Substitutions in a nanobody against the toxin HicA

The nanobody covers two adjoining surfaces of HicA from Campylobacterales: a helical face, where hydrophobic side chains lie beside lysines, and a set of strands bearing polar and charged groups.

Target sequence: MASKDKLLKRIQNNPKAVSFADLQKLLEYNGFVLDRVKGSHHTFYKGDITFTIPYRKPVKEIYVKIALKFIQGDNQ

Starting nanobody: QVQLVESGGGLVQAGGSLRLSCAASGFISKSNVRYWYRQAPGKEREWVAAILSNRNFEEYADSVKGRFTISRDNAKNTVYLQMNSLKPEDTAVYYCYVNERDDYWGQGTQVTVSA

The predicted pose of the binder on its target:
Amino acid sequence: MASKDKLLKRIQNNPKAVSFADLQKLLEYNGFVLDRVKGSHHTFYKGDITFTIPYRKPVKEIYVKIALKFIQGDNQ
Amino acid sequence: QVQLVESGGGLVQAGGSLRLSCAASGFISKSNVRYWYRQAPGKEREWVAAILSNRNFEEYADSVKGRFTISRDNAKNTVYLQMNSLKPEDTAVYYCYVNERDDYWGQGTQVTVSA
Repeated sequence: MASKDKLLKRIQNNPKAVSFADLQKLLEYNGFVLDRVKGSHHTFYKGDITFTIPYRKPVKEIYVKIALKFIQGDNQ
Repeated sequence: QVQLVESGGGLVQAGGSLRLSCAASGFISKSNVRYWYRQAPGKEREWVAAILSNRNFEEYADSVKGRFTISRDNAKNTVYLQMNSLKPEDTAVYYCYVNERDDYWGQGTQVTVSA
């Protein structure tokens, strides 16, 4: 299992305990680019997808779930 | 520039229902996330619900799950929050929110739930 697949599986298994660094790494592995930072707000984009994740320890679960949805698409 | 306008707030008895609307104008990405937040007096603004513009994804705060439903009408660039089985604890100003490289908040709509 490639290291990015291990990261994805770890995040899927425990979305309430995800560090910002791990979530950023997962997004970047999946073609997202960090576009800007404004205060705690980190804005990522890929194609026509844009969304912002506030820095927090850990990241709020809702933002982890949204990131996973964009990475895995509508079917899963 | 994005502008968000909430409507549909009001006074309702516990157990009642309200439907909030958030109309957006200006450019919003098709894949952007639309949120509802609320702020009760003396408390910090808290997340309530989220919906994706063009994917099947809705999520709710635990305190409202099963009672509130977020939905969208992409043709009208509008997001809704259907609030059922309202409790006095739901009393707050409700805000819609979107991020298009900056934070955009609506003006808020007051929801008051009497016992």

All structures and binding outcomes here are computed predictions, not measurements. Numbering is sequential along each chain, without an antibody scheme. Substitutions are always in the binder, and each candidate is built on and compared with the reference, the best design so far.

1. S29N changes a CDR1 serine that grazes target D48 and T50. The predicted effect is that binding gets neither stronger nor weaker, so the starting design remains the reference. The asparagine finds no lasting contact, suggesting that the serine's light touch contributes little.

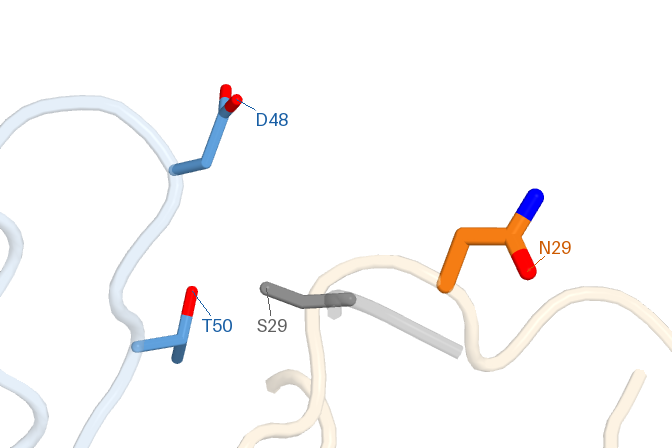
S29N near target D48 and T50, with the old side chain gray, the new one orange and target residues blue. Only one of the repeated predictions is pictured each time, with dashes for its possible hydrogen bonds; the text goes by what most predictions agree on, which may be fewer bonds.

2. L52Y/D103G replaces a CDR2 leucine lying against target K69 and F70, and a CDR3 aspartate hydrogen-bonded to target H41. Relative to the reference, the pair makes a poorer predicted binder. The nanobody shifts, Y52 keeps only F70, and G103 loses the hydrogen bond. Either the tyrosine's bulk or the missing carboxylate could be responsible.

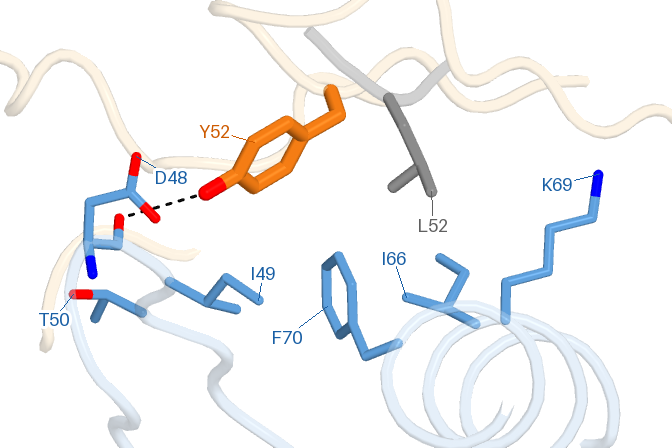
L52Y with target I49, I66, K69 and F70.

3. N32A/R55L/D102G alters all three CDRs. N32 brushes target T50, R55 rests on target K69 and F70 and pairs with D74, and D102 pairs with target K38. This candidate is predicted to underperform the reference. A32 makes no regular contact, L55 keeps only K69, and G102 just reaches target R36. The lost salt bridges may matter, but no substitution is tested alone.

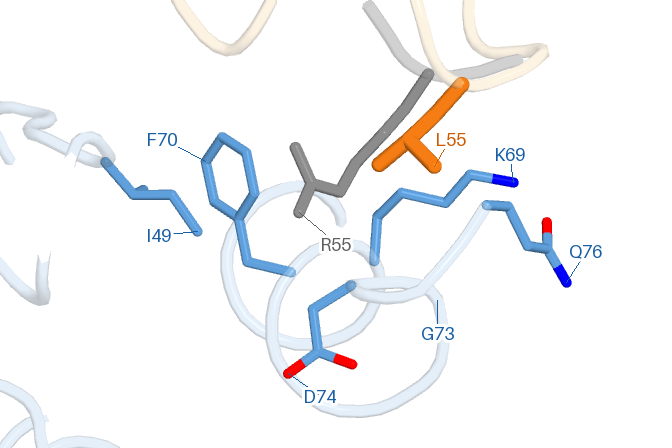
R55L with target K69, F70, G73 and D74.

4. F57S removes a CDR2 ring that spans I62, K65, I66 and K69 on the target helix. Predicted affinity is compromised. The serine hydrogen-bonds to K69, but the binder moves and its N56 loses a backbone bond to that lysine. A small polar group probably cannot replace a ring covering both isoleucines and the lysines' hydrocarbon stems.

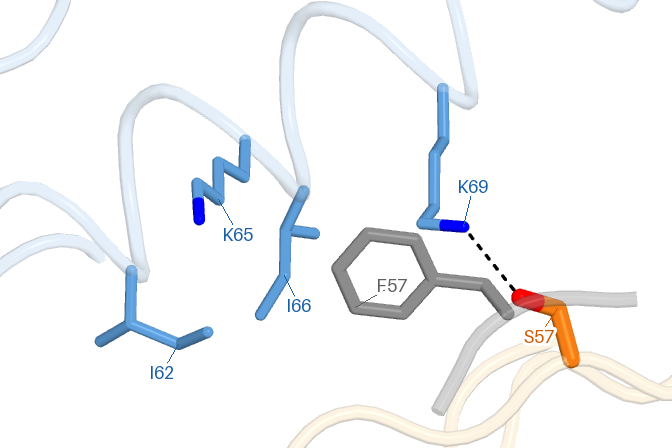
F57S with target I62, K65, I66 and K69.

5. F57H/E59D changes the same ring and shortens a CDR2 glutamate that touches target I62 and forms a salt bridge with target K65. The candidate is expected to bind more loosely than the reference. D59 keeps the salt bridge, but the binder is displaced and H57 has no stable contact. Lost nonpolar coverage is a plausible cause.

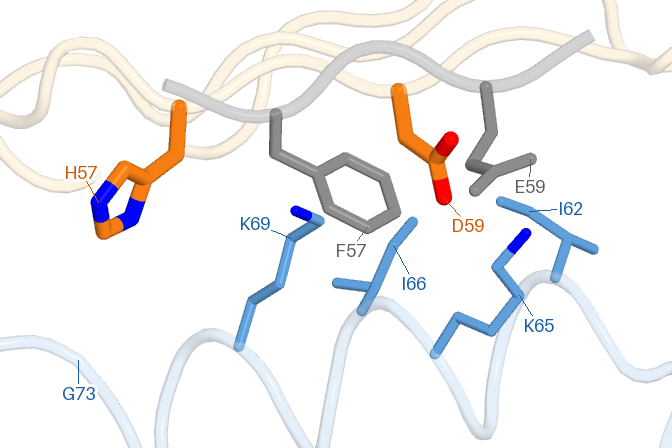
F57H/E59D with target I62, K65, I66 and K69.

6. A50V enlarges a CDR2 alanine that touches target I62. Against the target, this form is predicted to perform on a par with the reference and is not kept. Valine still meets I62, while binder E59 loses its packing against target K65. The extra methyl groups seem to fit without adding anything.

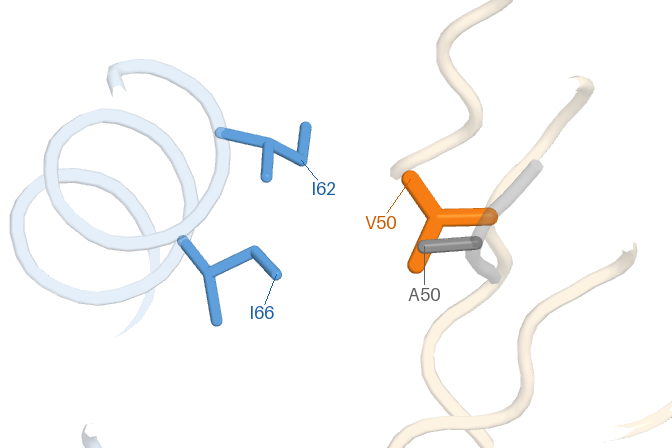
A50V with target I62 and I66.

7. S31K/N54G/N99E changes S31, which touches target I49, N54, which has no regular partner, and N99 in CDR3, which hydrogen-bonds to target T52. The predicted effect is weaker binding. K31 still touches I49 and G54 stays free, while E99 meets T52 without the hydrogen bond. Losing the amide may contribute, though the other substitutions could too.

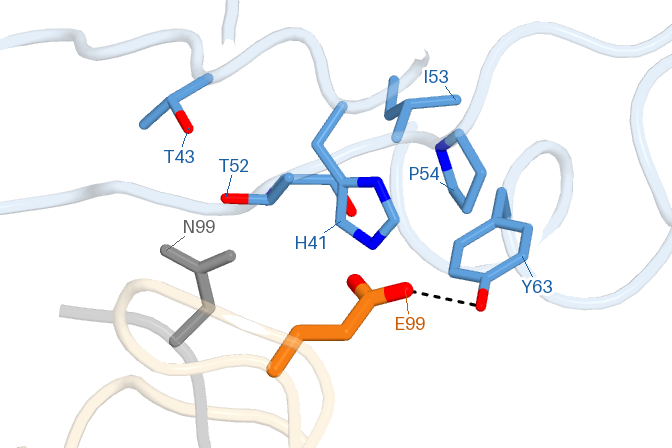
N99E with target H41, T43, T52 and P54.

8. N56R replaces a CDR2 residue whose backbone hydrogen-bonds to target K69. The result is an equivalent predicted binder, and the reference stands. The arginine makes no lasting contact, and binder L52 and F57 lose target K69 and I62, respectively. The contacts do not explain why these losses cost nothing evident.

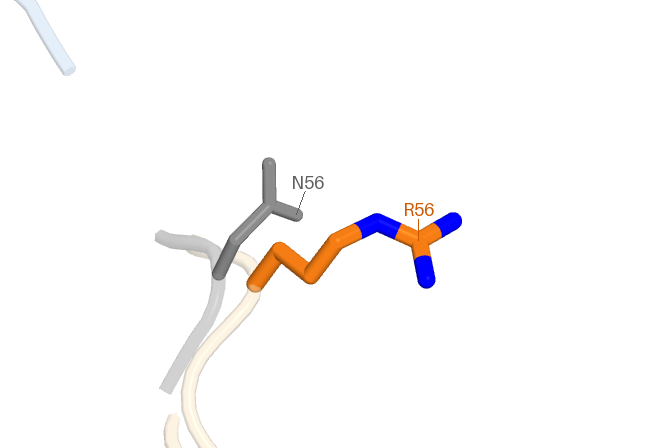
N56R, with no target residue close enough to be drawn.

9. V33M/N54T changes a CDR1 valine that sits against target I66 and F70, along with the unengaged N54. This candidate is predicted to outperform the reference and takes its place. The nanobody settles differently: M33 touches only I66, T54 hydrogen-bonds to the backbone of target D48, and binder S31 bonds to target T50. These new polar anchors may explain the gain, which cannot be assigned to either substitution alone.

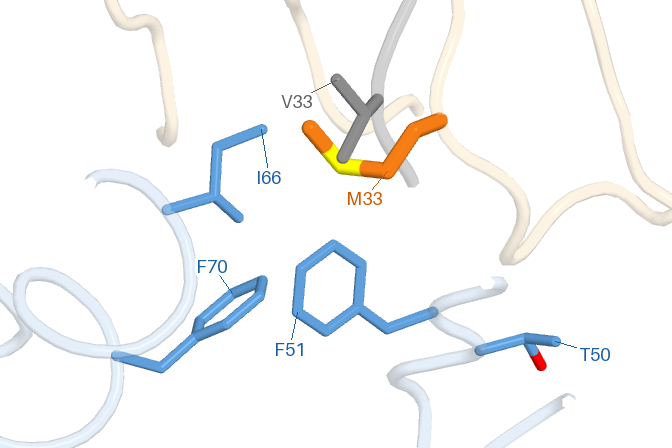
V33M with target T50, F51, I66 and F70.

10. L52I/R55L replaces L52, now against target I49 and F70, and R55, now touching target I49 and paired with D48. Predicted affinity is severely compromised. The binder moves, bringing I52 onto target I66 and F70, and L55 onto target K69 and F70. The D48 salt bridge and the bonds from binder S31 to target T50 disappear, so this arrangement may depend on those anchors.

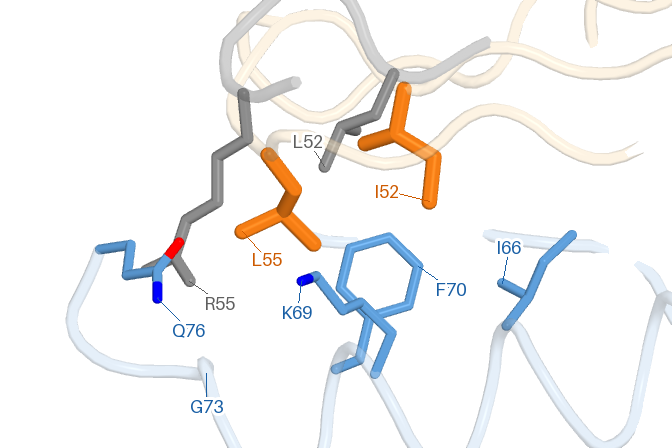
R55L/L52I with target I66, K69 and F70, the old binder laid onto the new pose.

11. L52G/F57E/E59M removes the leucine's contact with target I49 and F70, and changes F57, on target I66, K69 and F70, and E59, which skims target K65 and K69. Modelled binding is looser than the reference's. G52 touches nothing consistently, E57 keeps only F70, and M59 lies along K65, I66 and K69. The methionine apparently cannot make up for the hydrophobic side chains removed.

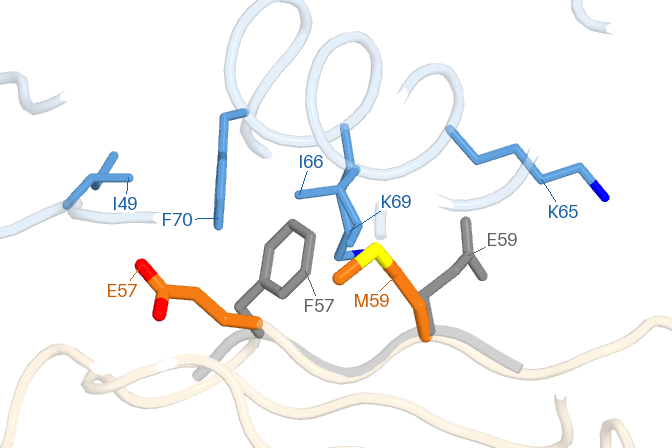
F57E/E59M with target K65, I66, K69 and F70.

12. R55L/D103L puts leucines in place of the arginine paired with target D48 and the aspartate bonded to target H41. This form is predicted to perform far worse than the reference. In a rearranged complex, L55 touches target K69 and L103 rests against H41 without a hydrogen bond. Binder S31 again loses its bonds to target T50, so the cost may extend beyond the substituted sites.

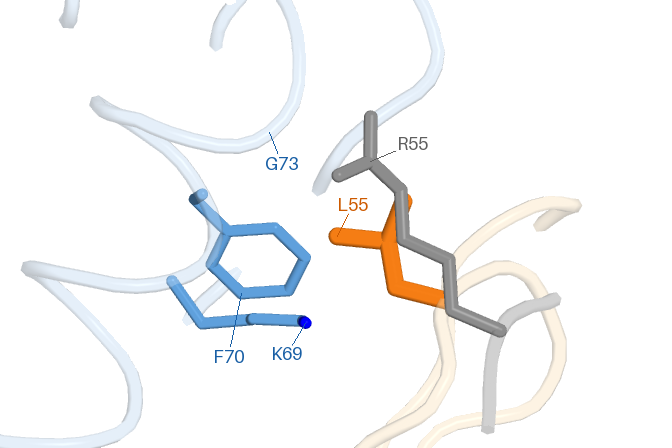
R55L with target K69, F70 and G73, the old binder laid onto the new pose.

13. E58R/D103L reverses the charge of a CDR2 residue whose backbone bonds to target K69, and again replaces the partner of target H41. The predicted effect is much weaker binding. No reliable arrangement of the complex emerges, so contacts cannot explain the result. Positive charge near the target's lysines and the missing carboxylate are both possible causes.

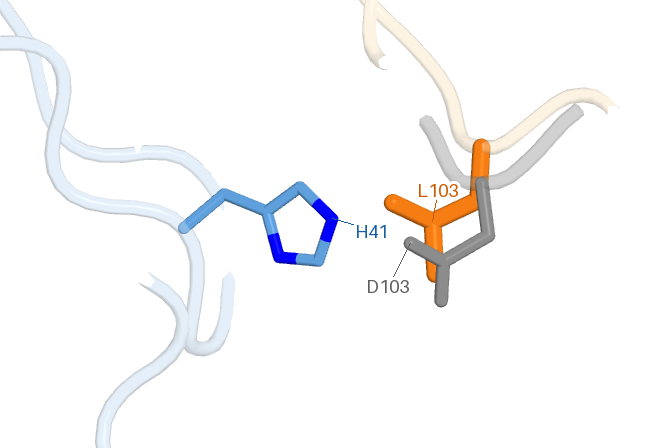
D103L with target H41, the variant laid onto the earlier design's pose.

14. M33V/L52I/R55L restores valine where methionine touches target I66, and changes L52, on target I49 and F70, and R55, paired with target D48. The three make a better predicted binder, which becomes the reference. The nanobody repositions: V33 covers target I66 and F70, I52 meets target K69 and F70, and L55 extends over these two to G73 and D74. Only residue 33 differs from candidate 10, so valine is decisive in this setting, perhaps because its compact shape lets the three cluster around F70.

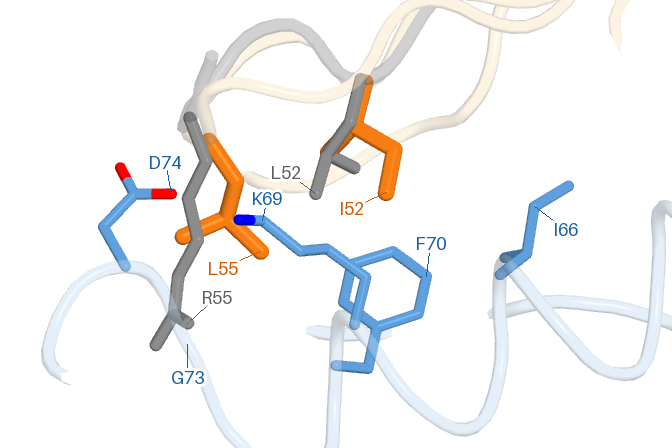
R55L/L52I with target K69, F70, G73 and D74, the old binder laid onto the new pose.

15. Y35Q replaces a CDR1 tyrosine lying against target Y63 and I66. This candidate is predicted to outperform the reference and succeeds it. Q35 hydrogen-bonds to Y63, while binder Y37 gives up its own bond to that residue. Binder S31 gains contact with target F70 and a bond to the backbone of target T50. The slimmer side chain may allow a closer fit while satisfying the hydroxyl of Y63.

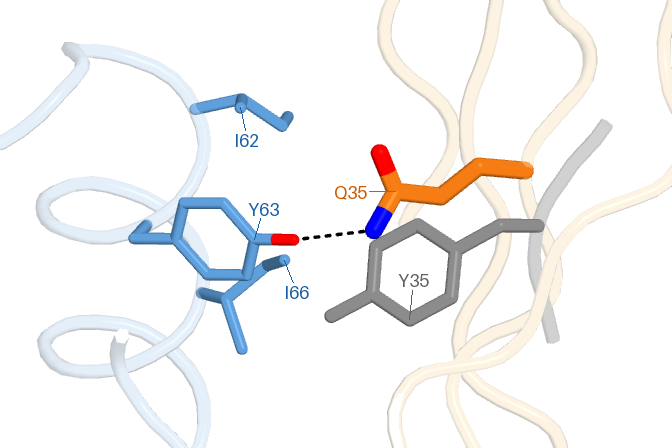
Y35Q with target I62, Y63 and I66.

16. F57D/E59W/Y97A changes the ring spanning target I62, K65, I66 and K69, the glutamate paired with target K65, and a CDR3 tyrosine that grazes target Y63. Predicted affinity falls sharply. D57 pairs with K69, W59 covers the residues F57 did, and A97 has no regular partner. Binder Q35 loses its bond to Y63, and L55 loses target F70. Moving the aromatic group to position 59 seems not to compensate.

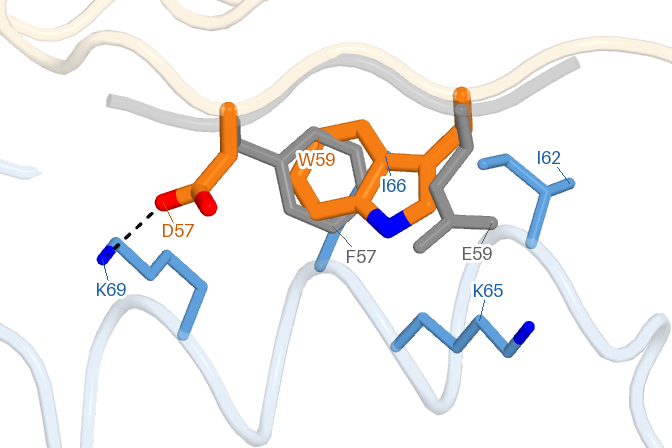
E59W/F57D with target I62, K65, I66 and K69.

17. F57D/D102E replaces the same helix-covering ring and lengthens the aspartate paired with target K38. The candidate is expected to bind far more loosely than the reference. E102 keeps its salt bridge, and both D57 and binder E59 pair with target K69, but position 57 no longer covers the target's isoleucines. Added charge pairing appears to be a poor exchange for that hydrophobic contact.

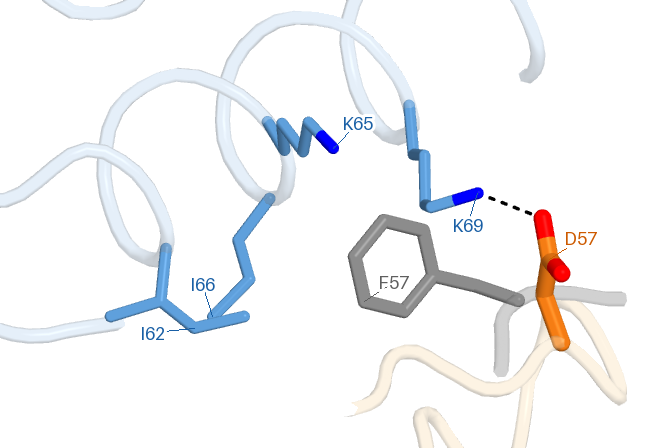
F57D with target I62, K65, I66 and K69.

18. Q35F/I52K/F57L changes the glutamine bonded to target Y63, the isoleucine on target K69 and F70, and the ring along the target helix. This form is predicted to perform far worse than the reference. The complex cannot be modelled with confidence, leaving the cause open. Chemically, phenylalanine cannot replace the glutamine's hydrogen bond, and lysine would bring like charge near K69.

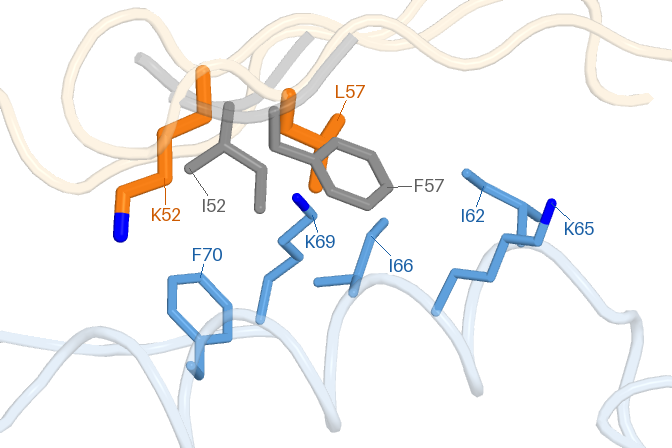
F57L/I52K with target I62, I66, K69 and F70.

The best design is candidate 15, which carries Y35Q/L52I/N54T/R55L relative to the start. It is predicted to bind far better than the starting nanobody, and its interface is modelled with confidence.

Final nanobody: QVQLVESGGGLVQAGGSLRLSCAASGFISKSNVRQWYRQAPGKEREWVAAIISTLNFEEYADSVKGRFTISRDNAKNTVYLQMNSLKPEDTAVYYCYVNERDDYWGQGTQVTVSA

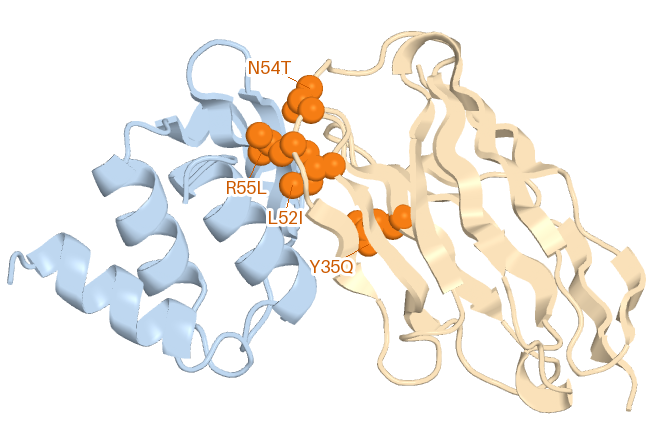
The whole final complex, with the target pale blue, the binder pale orange and side chains that differ from the start as orange spheres.

The predictions favor hydrophobic coverage of the target helix. Binder F57 spans target I62, K65, I66 and K69, flanked by W47 and A50 on I62, and every candidate that replaces it fares worse. Binder V33, I52 and L55 work as a set around target F70, and methionine at 33 does not suit that set. Target Y63 is better served by glutamine than by tyrosine at binder position 35.

Around this core, the favored design keeps polar partners: binder K30 for target D48, S31 for the backbone of target T50, E59 for target K65, and the CDR3 residues R101 for target D35, D102 for target K38, and N99 and D103 for target H41. Their individual contributions are untested. The substitutions tried at binder positions 29, 50 and 56 make little predicted difference. The predictions argue against trading the ring at 57 for a small or charged group, and, less directly, against removing the carboxylate at 103.